The target was a MarR family transcriptional regulator from Eubacteriales, with the sequence: MKTAKGAEISSLLKEINHELNNKLKCSFKDSELTIPQINALKILYSNKKMKLTELSQEMKLANSTVSGIVDRLEQQGLVERVRSHEDKRIVYLILSPKTDDIKDDIHDTVNEYLASLVSKGSEEEINDVVKGLKTLKDLLNR

The starting design was a 63-residue minibinder: MSEKVKEIVEKIMEMTIKEFFEFYFEVEKNPDLKDELEALRIVAEQQLGVGDRFGAFLALADW

Predicted complex (target, then binder):
């Protein structure tokens, strides 16, 4: 019972994760963005503006690697380099407003998929899912 | 980290989102691809801030 149930839970989590990731893959099949590029965008979103050295520290990557990532993002119109008014030697990285479209696409993909599950299931089925997830969360925290 | 794992990490860092998930699914199906699995875990932890199980979907959703 206990060992077999643990294996069943692990298998279910793996299968669920696979289905969710497959949805993201399909939704972004035409995107040229890489994982580090998205990470850079998320960090800049949270911090508003950053020096290259600061972004590199947050990404845990060498300055030269992050410079290449930023070059690509700038070429795509997603990041801008802006010179400091106070010290013209300082260059900040900021997000272009165009990045909001990418964030919205990700959120729409996730939200639309989850909403479709709610609409496909009965109220009872959805309540069972939520209850099961809350129970699992509680067990993980004991 | 082995030199082979480091090389795979560098390849993963250049993948598009589609290529990343295709590679992830391929590694998921093939238990002999241990270096590839380790590389995926490293990239997921470093760049997505998550483990490899629910990582990519939730990291992208959390933006």
């Amino acid at each position: 019972m206990k060992t077999a149930k643990g294996a069943e839970i692990s298998s279910l989590l793996k299968e669920i994760n696979h289905e969710l990731n497959n949805k993201l893959k399909c939704s972004f099949k035409d995107s040229e963005l890489t994982i580090p590029q998205i990470n850079a965008l998320k960090i800049l979103y949270s911090n508003k503006k950053m020096k290259l050295t600061e972004l590199s520290q947050e990404m845990k990557l060498a300055n030269s690697t992050v410079s290449g990532i930023v070059d690509r993002l700038e070429q795509q119109g997603l990041v801008e380099r802006v010179r400091s008014h106070e010290d013209k030697r300082i260059v900040y990285l900021i997000l272009s407003p165009k990045t909001d479209d990418i964030k919205d696409d990700i959120h729409d993909t996730v939200n639309e998929y989850l909403a479709s599950l709610v609409s496909k299931g009965s109220e009872e089925e959805i309540n069972d899912v939520v209850k099961g997830l809350k129970t699992l969360k509680d067990l993980l925290n004991r | 980290m082995s030199e082979k794992v480091k090389e795979i990490v560098e390849k993963i860092m250049e993948m598009t989102i589609k290529e990343f998930f295709e590679f992830y699914f391929e590694v998921e199906k093939n238990p002999d691809l241990k270096d590839e699995l380790e590389a995926l875990r490293i990239v997921a932890e470093q760049q997505l801030g998550v483990g490899d199980r629910f990582g990519a979907f939730l990291a992208l959703a959390d933006w």

The site was largely helical. Target L20, L24, F28, I35 and I38 offered a hydrophobic surface, bordered by the polar N17, H18, N21, N22 and K25, while L41, K42, Y45 and K103 helped line a neighboring patch. The binder met this site mainly through its second and fourth helices, with further contacts from the other two and from its terminal tryptophan. All structures and binding changes described here were predicted by computation, not observed in experiments.

The first candidate carried W63->Y. Binder W63 lay against target I38, L41, K42, Y45, T99, I102, K103 and I106. Computed binding went down sharply. The variant could not be placed reliably on the target, suggesting that the smaller tyrosine ring was a poor substitute for the broad indole.

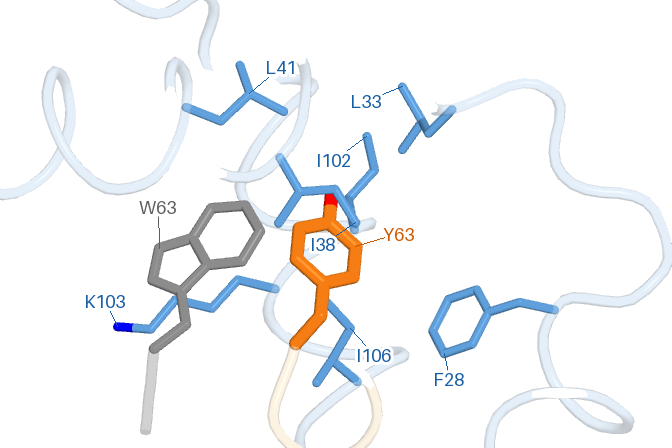
W63->Y is overlaid on the earlier pose near target I38, L41 and K103, with the old side chain gray, the new one orange and target residues blue. The close-ups each come from a single predicted structure, whose polar contacts are dashed; the text follows the consensus of the predictions, so the two can differ.

In the binder's fourth helix, F54->Y added a hydroxyl to a ring that rested on target N17. The candidate ranked about level with the start and was not kept. Tyrosine made the same contact, so the hydroxyl apparently contributed little.

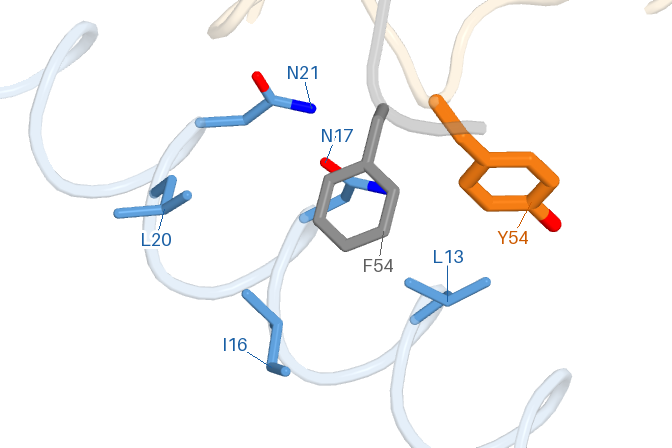
F54->Y is shown with target L13, I16, N17, L20 and N21.

The mutation F25->K replaced a second-helix ring that contacted target H18, N21, N22 and K25. It was predicted to diminish binding greatly. No dependable pose emerged, but a positive charge placed beside target K25 was a plausible cause.

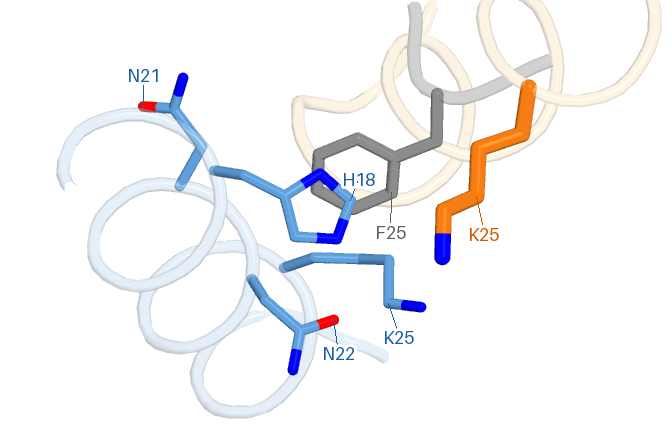
F25->K is overlaid on the earlier pose beside target H18, N21, N22 and K25.

On the same binder helix, F20->L altered a residue that leaned on target I35. Computed binding hardly moved, and the mutation was set aside. Leucine still reached I35, although nearby contacts were rearranged, which suggested that an aliphatic side chain could do this ring's job.

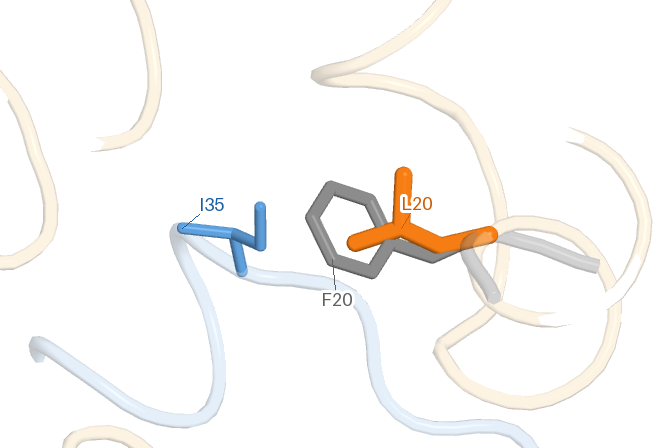
F20->L is shown next to target I35.

The candidate F57->S removed a fourth-helix ring that touched target L20, L24 and V110, at a position whose backbone hydrogen-bonded to target N21. It ranked higher and became the working design. Serine lost V110 but kept the other contacts and added a hydrogen bond to N21. Binder G55 also gained a backbone hydrogen bond to target N17, while binder W63 drew away from target I38 and I106. A small polar residue may have let the helix settle better against the asparagines.

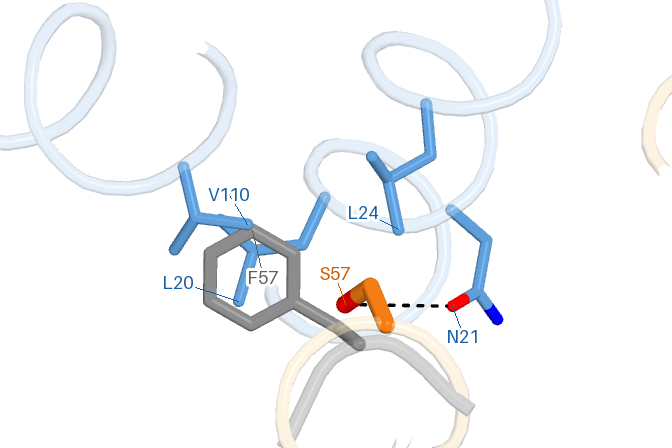
F57->S is shown among target L20, N21, L24 and V110.

With serine in place, F21->W enlarged a second-helix residue that lay against target N21, L24 and K25. This was expected neither to help nor to hurt, and phenylalanine stayed. Tryptophan retained N21 and K25 but lost L24, so its extra surface seemed to buy no better fit.

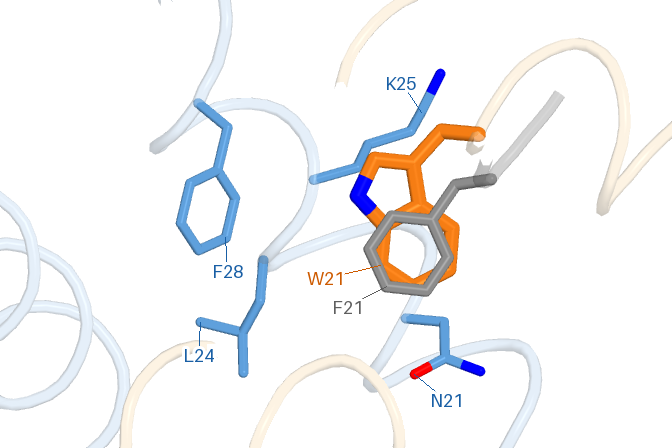
F21->W is shown with target N21, L24, K25 and F28.

The mutation F21->Q put a polar amide in place of that same ring against target N21, L24 and K25. The candidate ranked far lower. Glutamine reached only K25, and binder I17 lost its packing against target F28 and L33. Since tryptophan had been tolerated, the position probably needed a broad nonpolar face, perhaps partly to support I17.

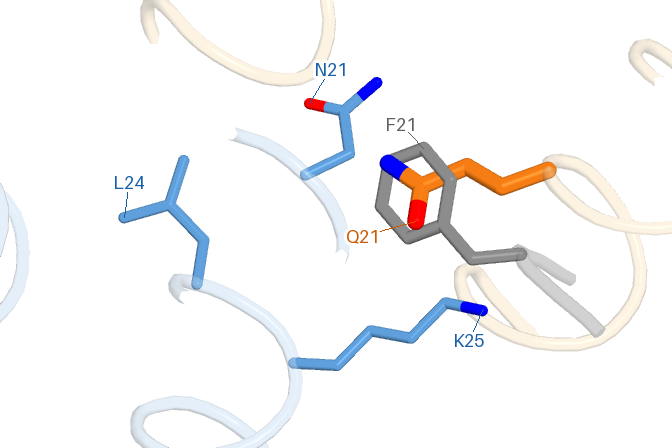
F21->Q is shown beside target N21, L24 and K25.

In the binder's terminal loop, D62->L changed an aspartate that only grazed target K42. Computed binding went down. Leucine found no lasting partner, and the binder shifted on the target. The acid may have supplied a loose attraction to K42 that a hydrocarbon could not.

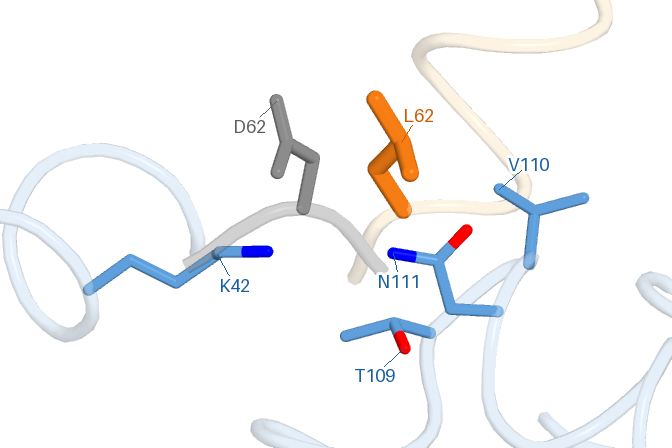
D62->L is shown with target K42, T109, V110 and N111.

The third-helix mutation Q47->G removed a side chain that rested on target P36 and hydrogen-bonded to target N39 and the backbone of M59. It was expected to hurt binding severely. Of this residue's contacts, only its backbone hydrogen bond to N39 survived. The glutamine amide had probably acted as a polar anchor, and glycine may also have loosened the helix.

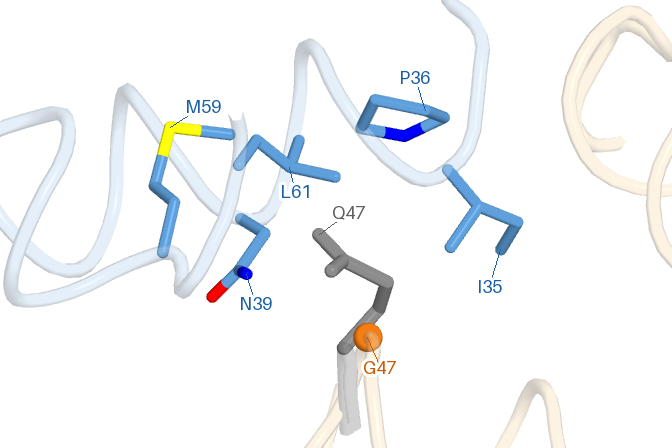
Q47->G is shown among target I35, P36, N39, M59 and L61.

The candidate I17->R changed a second-helix residue nestled among target F28, L33 and I38, with a backbone-to-backbone hydrogen bond to L33. Computed binding fell steeply. The complex had no trustworthy pose, most likely because a long, charged side chain was costly to bury among these hydrophobic residues.

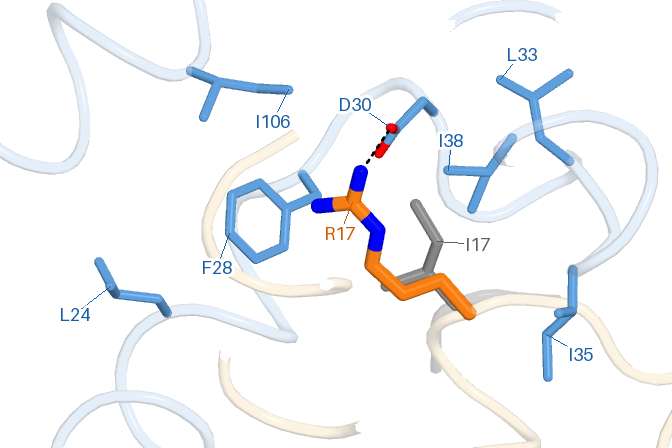
I17->R is shown near target F28, L33, I35 and I38.

The mutation F25->K was then tried again, now alongside S57, with the binder's ring still contacting target H18, N21, N22 and K25. It ranked far below the working design. Once more the binder could not be placed with confidence, consistent with repulsion between the new lysine and target K25.

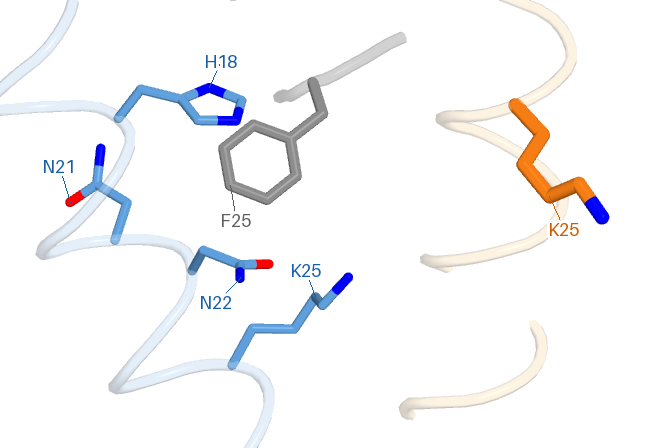
F25->K is superimposed on the working design's pose near target H18, N21, N22 and K25.

One helical turn away, E22->S shortened a binder glutamate that just brushed target K25. The change was predicted to diminish binding. Serine held no steady contact, and binder K18 also lost touch with target K25. As at position 62, an acid near a target lysine seemed to matter despite little direct contact, as might be expected of an attraction that acts over a distance.

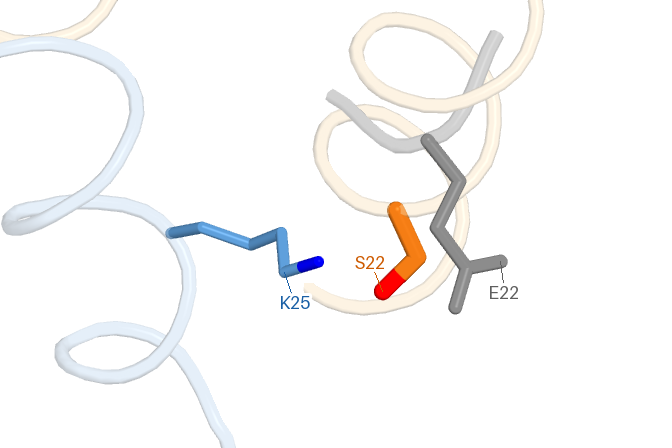
E22->S is shown next to target K25.

The candidate F54->L revisited the binder's fourth helix, where the ring now touched target L13 and N17. Its ranking was essentially unchanged, so it was not adopted. Leucine kept only N17, implying that the L13 contact counted for little in this pose.

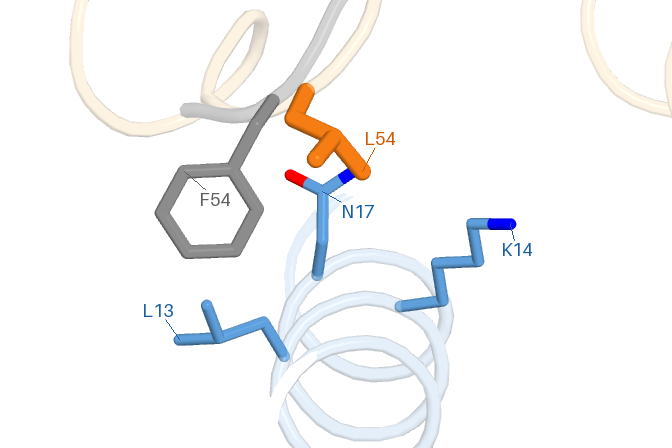
F54->L is shown with target L13, K14 and N17.

At the binder's terminus, W63->Q replaced the indole lying against target L41, K42, Y45, T99, I102 and K103. This candidate ranked lower. The pose changed, leaving glutamine against target L13 and the backbones of binder I17 and K18 hydrogen-bonded to that of target S31. Together with the tyrosine result, this suggested that tryptophan helped hold the binder in its original orientation.

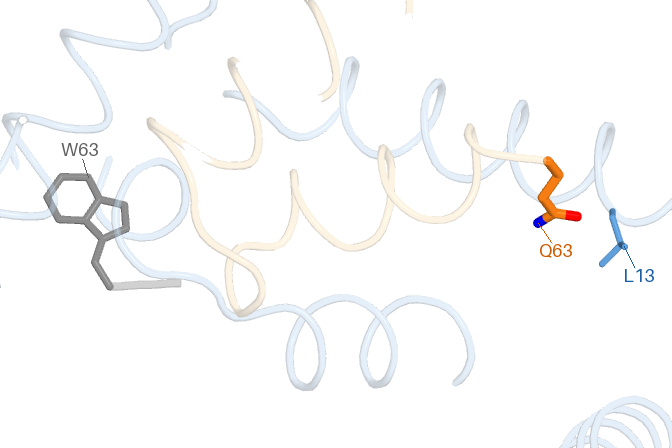
W63->Q is shown near target L13, with the old binder overlaid on the new pose.

The mutation A56->H enlarged a fourth-helix residue that only skimmed target N17 and N21. Computed binding held steady, and alanine was retained. Histidine stayed just as marginal to both asparagines, so the position appeared to offer room but no useful partner.

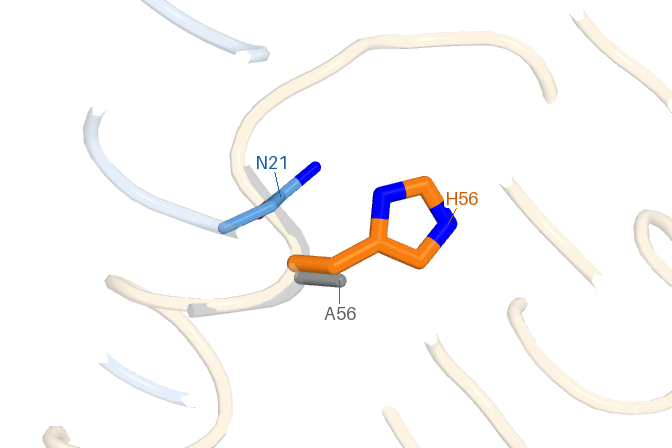
A56->H is shown beside target N21.

Nearby, R53->K exchanged one positive binder residue for another at the fringe of target N17. No appreciable change in binding was predicted, and arginine stayed. Lysine made the same faint contact, as suited a conservative swap, although binder W63 lost touch with target Y45 and T99.

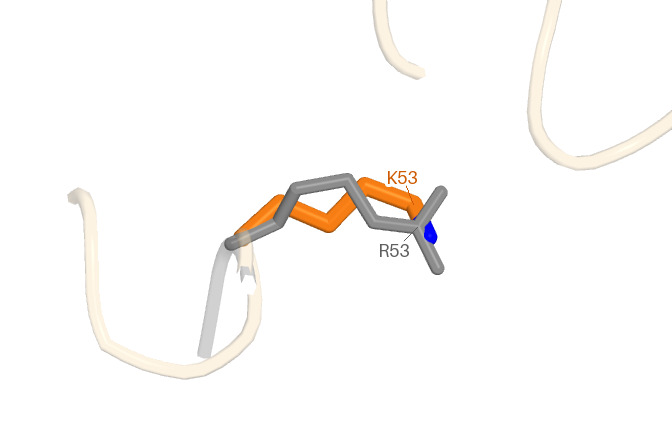
R53->K is shown with no target residue close enough to be drawn.

The candidate F25->E placed an acid where the binder's ring met target H18, N21, N22 and K25. It was predicted to boost binding and joined S57 in the working design. Glutamate rested on H18 and formed a salt bridge with target K25, though binder E28 lost its hydrogen bond to H18. The opposite outcomes for lysine and glutamate, both long and polar, pointed to the sign of the charge as the deciding factor.

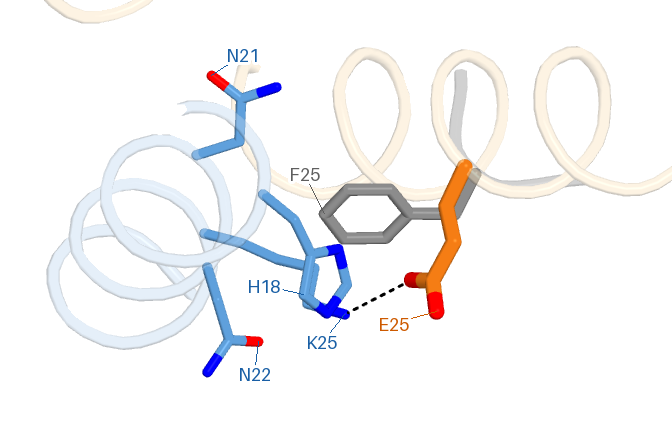
F25->E is shown among target H18, N21, N22 and K25.

In the fourth helix, A61->L extended a binder residue that touched target V110 and made a backbone hydrogen bond to target H107. The candidate ranked about the same and was not carried forward. Leucine reached target L20 and L24 as well as V110, but the bond to H107 disappeared, as did those from binder Y24 and G55 to target N17. Gains and losses may have cancelled.

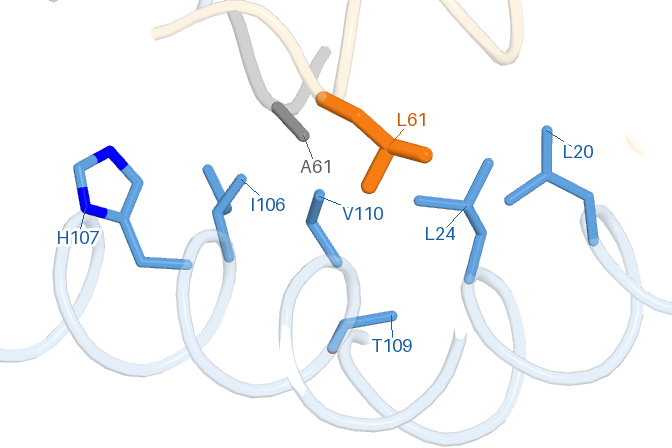
A61->L is shown with target L20, L24, H107 and V110.

The mutation G55->E added a side chain to a fourth-helix glycine whose backbone hydrogen-bonded to target N17. Computed binding went up, and this became the working design. Glutamate itself made no stable contact with the target. Elsewhere, binder K18 moved from target K25 and K29 to D30, binder F21 lost target N21 and gained F28, and binder Q47 reached target I35. The contacts did not clearly explain the gain, though replacing a flexible glycine may have steadied the helix.

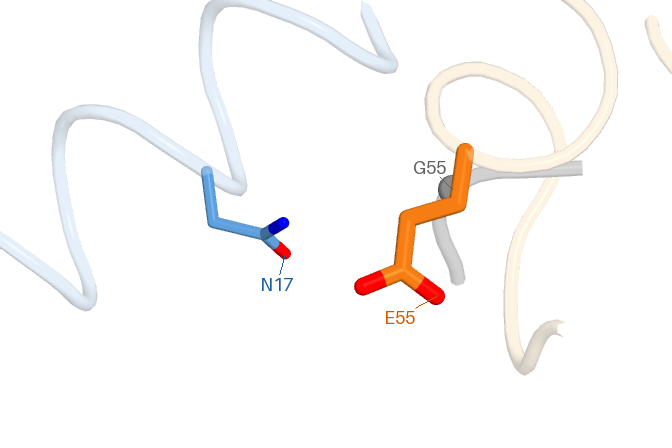
G55->E is shown next to target N17.

The best design overall combined F57->S, F25->E and G55->E, and had the sequence: MSEKVKEIVEKIMEMTIKEFFEFYEEVEKNPDLKDELEALRIVAEQQLGVGDRFEASLALADW

It ranked far higher than the start, and its interface was predicted with confidence. In this model, binder D52, R53 and F54 all hydrogen-bonded to target N21, with the F54 ring against target L20, Y113 and L114. Binder S57 now simply rested on target L24. Its hydrogen bonds and the E25 salt bridge were no longer among the steady contacts, so the explanations built on them remained tentative.

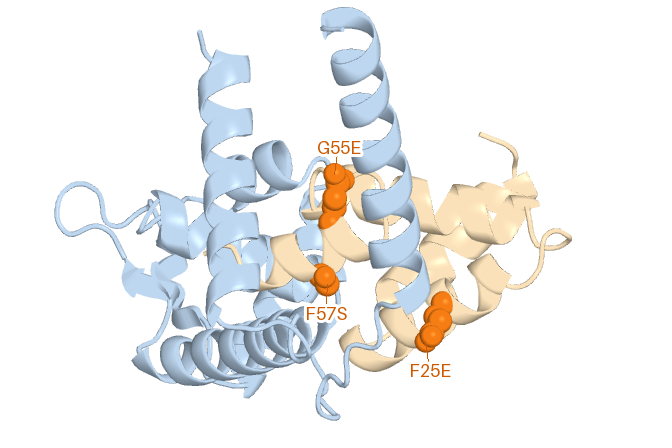
The final complex is shown with the target pale blue, the binder pale orange and the side chains that differ from the start as orange spheres.

Taken together, the predictions favored a binder anchored by hydrophobic I17 against target F28, L33 and I38, an aromatic residue at position 21 beside it, Q47 hydrogen-bonded to target N39 and M59, and tryptophan at position 63 against target L41, K42, Y45 and K103. Around these anchors they favored acids at binder positions 22 and 25, near target K25, and at 62, near target K42, along with serine over phenylalanine at 57 and glutamate over glycine at 55. Binder positions 20, 53, 54, 56 and 61 tolerated the substitutions tried, without benefit. The predictions argued against a positive charge at 17 or 25, trading the ring at 21 for a polar amide, stripping the side chain from 47, shrinking the tryptophan, and discarding an acid merely because it made little direct contact.